# Shaping a helical minibinder against ribosomal protein bL21

The target, bacterial large ribosomal subunit protein bL21: MEAVIATGGKQYRVAPGQVIKVERLGQTKGTAVEFRDVLLVTQDGQVTLEPKALKSAKVTGEVVEEKKGAKVLVVKFKRRKNYRRKRGHRQILTAVRITKIEV

The starting binder, 88 residues long: SRDEREIERLLREARRLIARGNKLFKRIAREGDLSRRERERMRREFARGLERLEELLREMEARGADEDKRKFVTRAKIFFQMMIEELQ

The site combines target strand residues, including V4, R13, L40, T42 and V47, with loop residues such as G45, L49 and E50. Binder helices 1 and 3 lie against it. All structures and outcomes here come from a structural model and are unverified by experiment.

Each trial mutates the working design, meaning the best binder so far. Residues belong to the binder unless marked as the target's.

## Helix 1 and the target's T42–V47 stretch

Trial 1. Assume F to W at position 25 is introduced. Is binding predicted to drop?

Prediction: Yes, it drops. F25 rests against target T42 and G45, and W25 also reaches target Q46 and V47. However, N22 loses its hydrogen bond to the target V47 backbone, so the larger ring may disturb its neighbor. F25 stays.

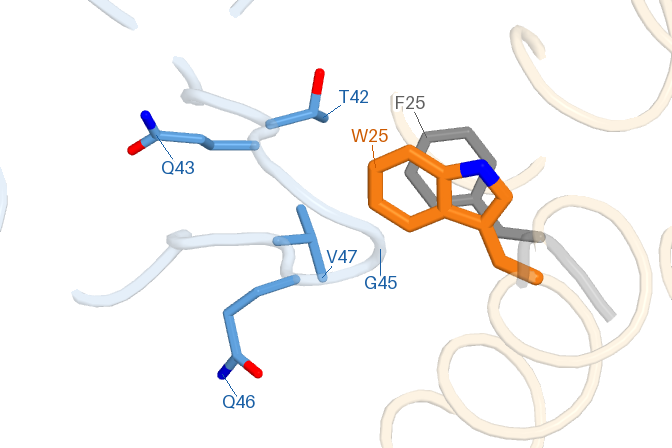
F to W at position 25 near target T42, G45, Q46 and V47, with the old side chain gray, the new one orange and target residues blue. Only one of the repeated predictions is pictured each time, with dashes for its possible hydrogen bonds; the text goes by what most predictions agree on, which may be fewer bonds.

Trial 2. How should a variant with A to S at position 29 and E to R at position 45 rank against the working design?

Prediction: Above it. Neither original residue holds a steady target contact. S29 only grazes target G45, and R45, on helix 2, makes no lasting contact. Elsewhere, I78 gains target V4 while K26 and R75 lose some packing. These contacts do not explain the gain. Both mutations are kept.

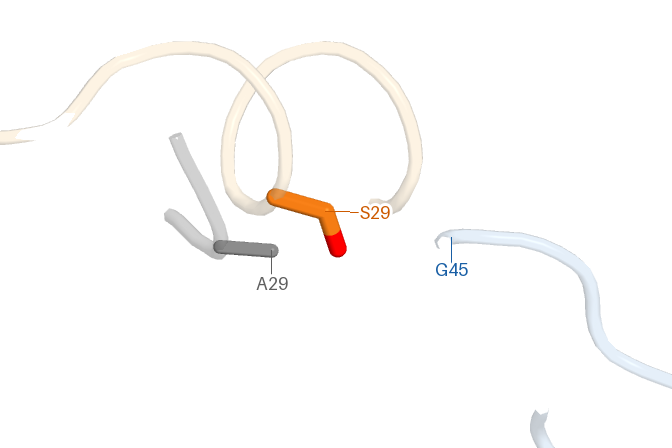
A to S at position 29 beside target G45.

Trial 3. Can I order F to L at both positions 25 and 79 and expect to keep binding?

Prediction: No, binding likely drops sharply. F25 covers target T42, G45 and Q46, whereas L25 reaches only G45. L79 still meets target V47, but N22 loses a hydrogen bond to target Q46. Two smaller side chains may fill the interface poorly, though this trial cannot divide the blame. Both are discarded.

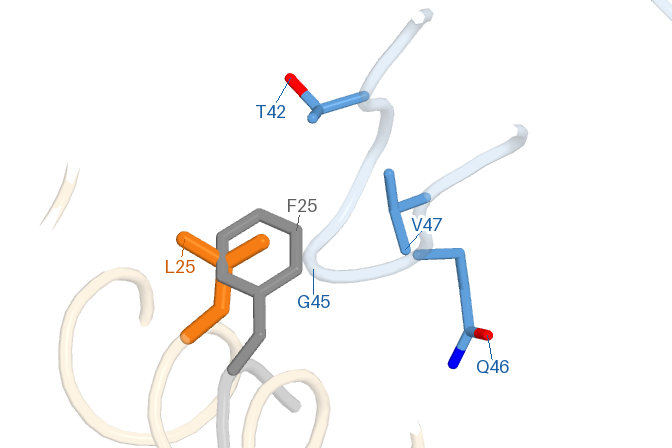
F to L at position 25 near target T42, G45, Q46 and V47.

Trial 4. Consider F to V at position 25 with A to S at position 76. Does this raise, lower or preserve predicted binding?

Prediction: It lowers it greatly, and the model finds no reliable placement for the binder. Valine has much less reach than the F25 ring, while serine puts a hydroxyl where A76 brushes hydrophobic target L49. Either could contribute, and neither is kept.

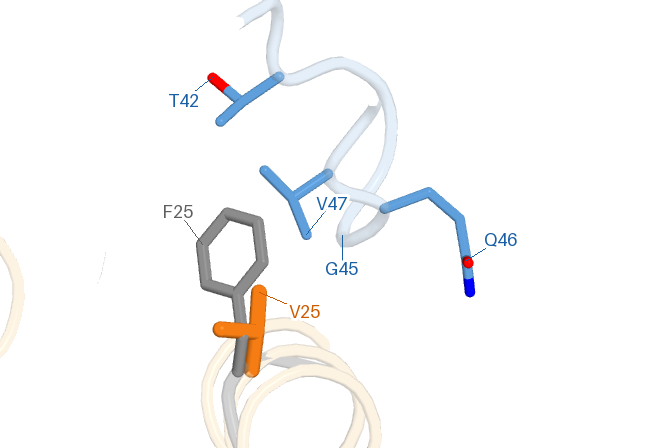
F to V at position 25, overlaid on the earlier pose near target T42, G45, Q46 and V47.

Trial 5. Can you tell me whether N to Q at position 22 improves or worsens predicted binding?

Prediction: It improves it. N22 hydrogen-bonds to target Q46 and the V47 backbone. Q22 bonds to the backbones of both target G45 and V47, and F25 gains packing on target V47. The extra methylene probably lets the amide reach more backbone. Q22 joins the working design.

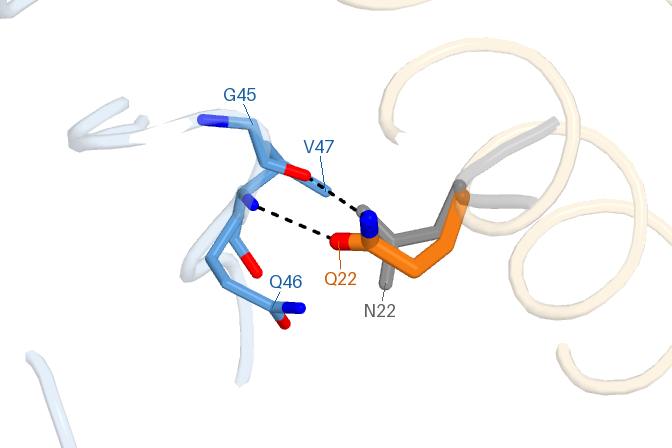
N to Q at position 22 beside target G45, Q46 and V47.

## Helix 3 and the target's hydrophobic surface

Trial 6. Would F to Y at position 25 with R to Y at position 75 be expected to bind better or worse than the working design?

Prediction: Worse. Y25 loses the ring's contact with target V47. Y75 lies against target L39, L49, P51 and L54, but gives up arginine's hydrogen bonds to the target V38 and L39 backbone. The salt bridge from K71 to target D37 also disappears. Added packing apparently cannot repay these losses, and the pair is dropped.

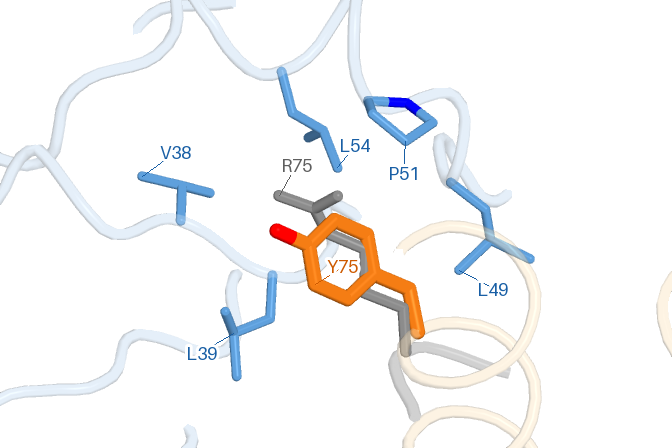
R to Y at position 75 among target V38, L39, L49, P51 and L54.

Trial 7. Assume I to V at position 78 and E to D at position 86 are introduced. Is binding predicted to drop?

Prediction: No, it rises. V78 packs against target V4 and L40 as isoleucine does, and D86 preserves the salt bridge to target R13. Shorter side chains may fit more comfortably, but the unchanged partners do not show which mutation helps. Both are carried forward.

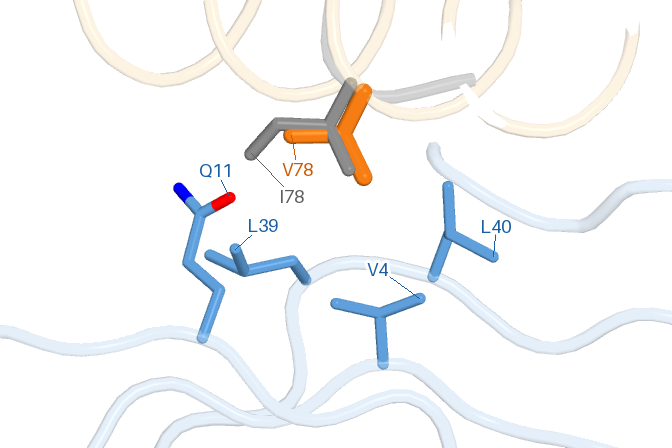
I to V at position 78 near target V4, Q11, L39 and L40.

Trial 8. How should a variant with F to W at position 25 and R to W at position 75 rank against the working design?

Prediction: Far below it, with no dependable binding pose. W25 is already unfavorable alone in trial 1, and W75 removes the guanidinium that bonds to the target V38 and L39 backbone. Two bulky rings may be hard to accommodate. Neither is adopted.

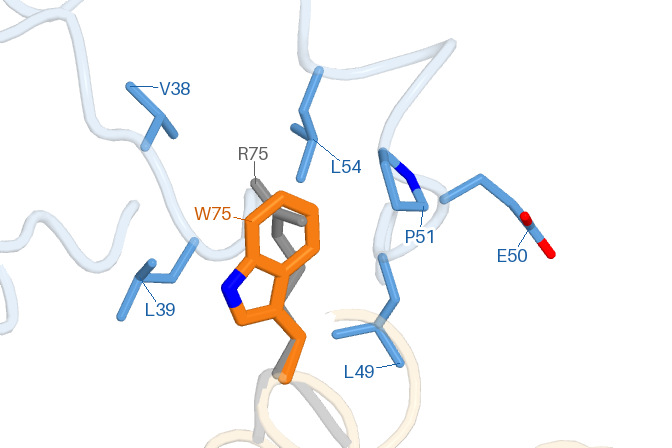
R to W at position 75 near target V38, L39, L49, P51 and L54.

Trial 9. Can I order R to E at position 75 with F to N at position 79 and expect to keep binding?

Prediction: No, binding likely falls steeply, and the pose becomes uncertain. Glutamate cannot donate arginine's hydrogen bonds, and asparagine replaces the ring covering target V47 and L49 with a small polar group. Both changes plausibly hurt, and both are rejected.

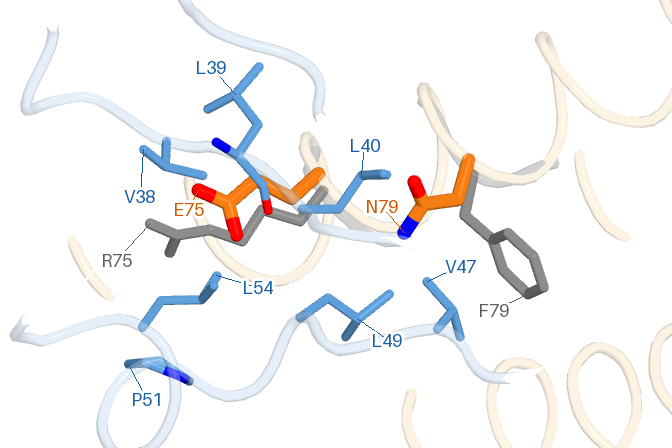
R to E at position 75 and F to N at position 79, overlaid on the earlier pose near target L39, V47 and L49.

Trial 10. Consider M to L at position 82. Does it raise, lower or preserve predicted binding?

Prediction: It roughly preserves it. Both side chains contact target V4, R13 and L40, suggesting that either medium-sized hydrophobic residue suits this spot. M82 remains.

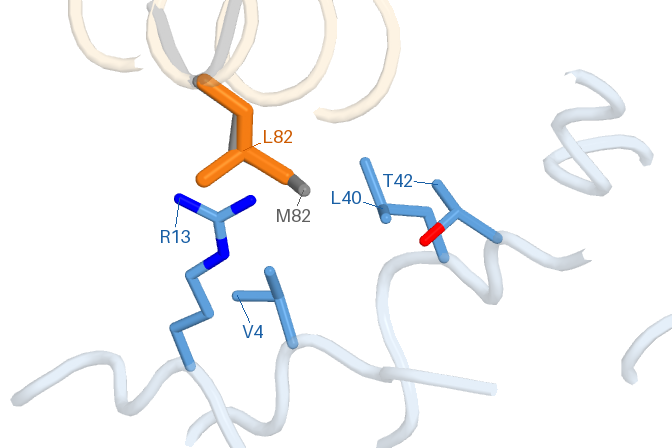
M to L at position 82 near target V4, R13, L40 and T42.

Trial 11. Can you tell me whether F to I at position 79 improves or worsens predicted binding?

Prediction: It worsens it greatly, leaving no trustworthy pose. Isoleucine is hydrophobic too, so greasiness alone is evidently insufficient. The flat ring's size and shape probably matter for spanning target V47 and L49. F79 stays.

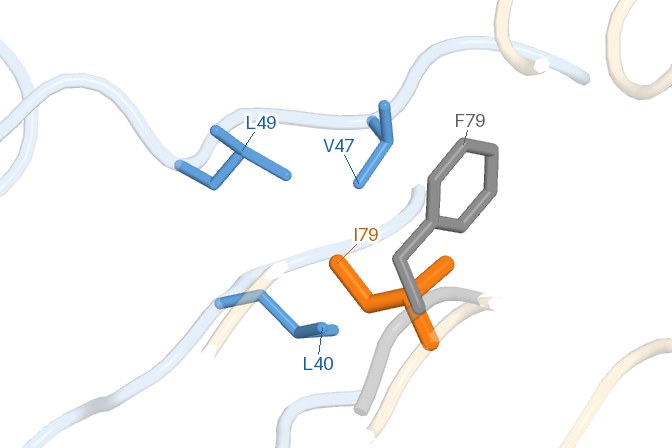
F to I at position 79, overlaid on the earlier pose near target L40, V47 and L49.

Trial 12. Would E to D at position 85 be expected to bind better or worse than the working design?

Prediction: About the same. E85 only skims target R13, and D85 has no stable contact. Little seems to be at stake, since D86 supplies the salt bridge. E85 is retained.

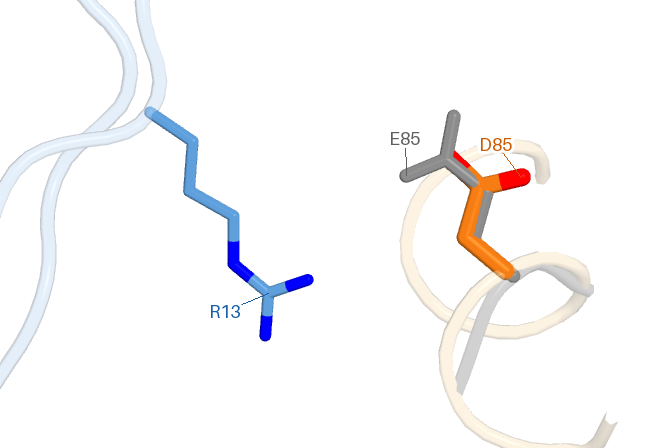
E to D at position 85 near target R13.

## The two helices around the target's G45–E50 stretch

Trial 13. Assume R to K at position 15 and I to D at position 18 are introduced. Is binding predicted to drop?

Prediction: Yes, severely. R15 forms a salt bridge with target E50, which K15 hardly reaches. D18 still meets target L49, but presses a charge against a hydrophobic side chain, probably at a cost. Q22 also loses its bond to target G45, and K71 its bridge to target D37. The pair is discarded.

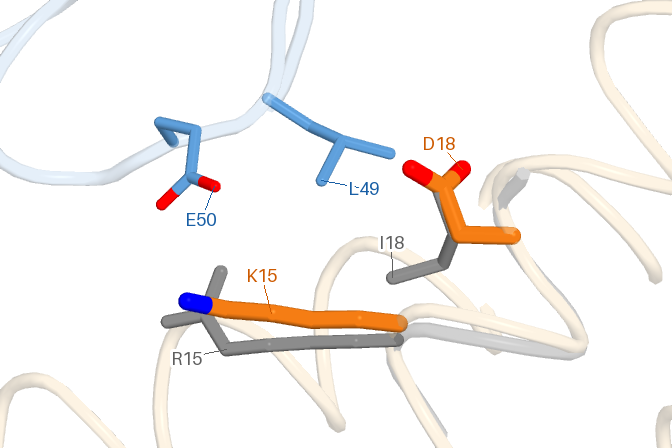
I to D at position 18 and R to K at position 15 beside target L49 and E50.

Trial 14. How should a variant with I to V at position 18 and F to L at position 79 rank against the working design?

Prediction: Far below it. V18 still touches target L49, but L79 loses that residue and keeps only target V47. The same Q22 and K71 interactions vanish. This fits a need for the ring at 79, although V18 may contribute. Neither is kept.

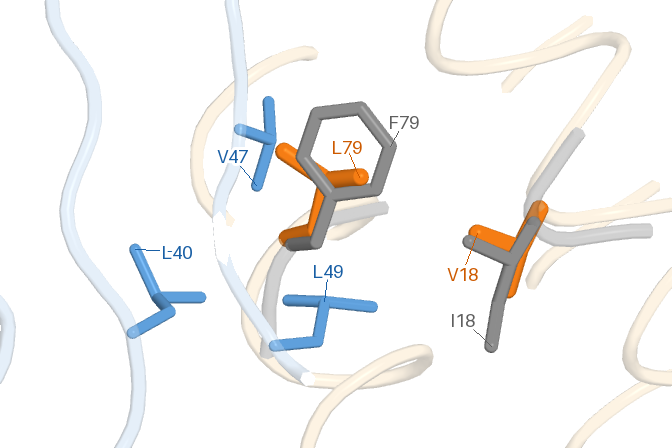
F to L at position 79 and I to V at position 18 near target L40, V47 and L49.

Trial 15. Can I order I to S at position 18 with V to L at position 78 and expect to keep binding?

Prediction: No, binding likely drops. S18 retains only a glancing contact with target L49, while L78 adds target L39 to its partners. Q22 loses both backbone hydrogen bonds, hinting that helix 1 sits less well. The working design is unchanged.

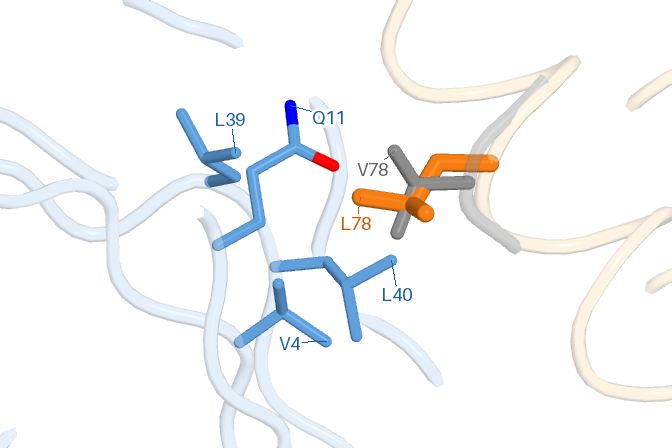
V to L at position 78 near target V4, Q11, L39 and L40.

Trial 16. Consider F to L at position 25. Does it raise, lower or preserve predicted binding?

Prediction: It roughly preserves it. L25 keeps target G45 and Q46 while losing T42 and V47, so the ring appears dispensable. This points to L79 as the likelier problem in trial 3, though the working design has since changed. F25 remains.

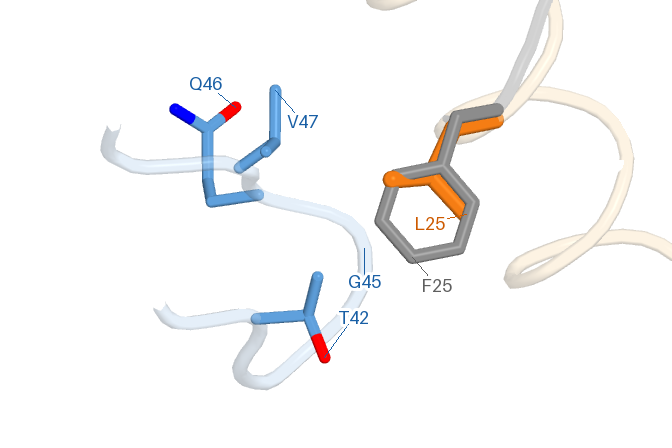
F to L at position 25 near target T42, G45, Q46 and V47.

Trial 17. Can you tell me whether Q to L at position 22 with S to A at position 29 improves or worsens predicted binding?

Prediction: It worsens it. L22 packs against target V47 but cannot make glutamine's hydrogen bonds, and A29 loses serine's faint contact with target G45. F25 and F72 also shed some packing. The missing amide is the likelier cause, though it is not isolated. Both mutations are dropped.

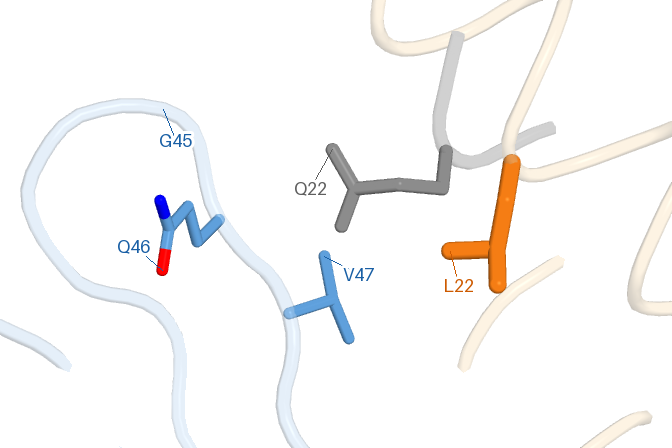
Q to L at position 22 beside target G45, Q46 and V47.

## The whole interface

The best design comes from trial 7 and carries Q22, S29, R45, V78 and D86. It has a confidently modelled interface and is predicted to bind far better than the starting binder.

Its sequence: SRDEREIERLLREARRLIARGQKLFKRISREGDLSRRERERMRRRFARGLERLEELLREMEARGADEDKRKFVTRAKVFFQMMIEDLQ

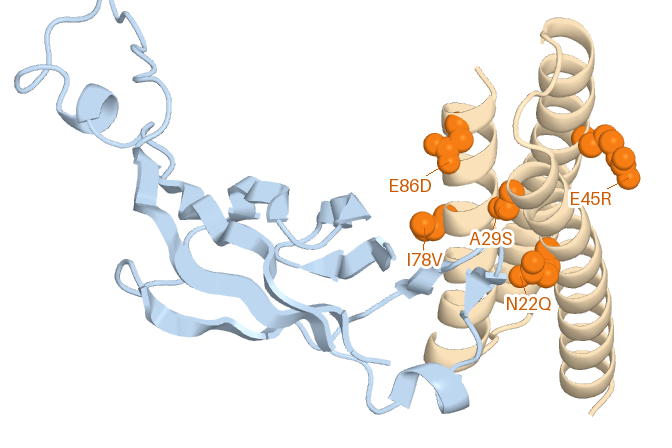
The final complex, with the target pale blue, the binder pale orange and side chains that differ from the start as orange spheres.

The predictions favor a hydrophobic center, with F79 over target V47 and L49, flanked by I18 and F72. V78 and either methionine or leucine at 82 cover target V4 and L40. At 25, phenylalanine or leucine serves, while tryptophan is disfavored.

They also favor side chains that hydrogen-bond to the target backbone: Q22 for target G45 and V47, and R75 for target V38 and L39. Salt bridges surround these, linking R15 to target E50, K71 to target D37 and D86 to target R13.

The clearest thing to avoid is replacing the ring at 79. Variants that change I18 or remove the hydrogen-bonding groups of Q22 or R75 also fare worse in the model, though each carries a second mutation.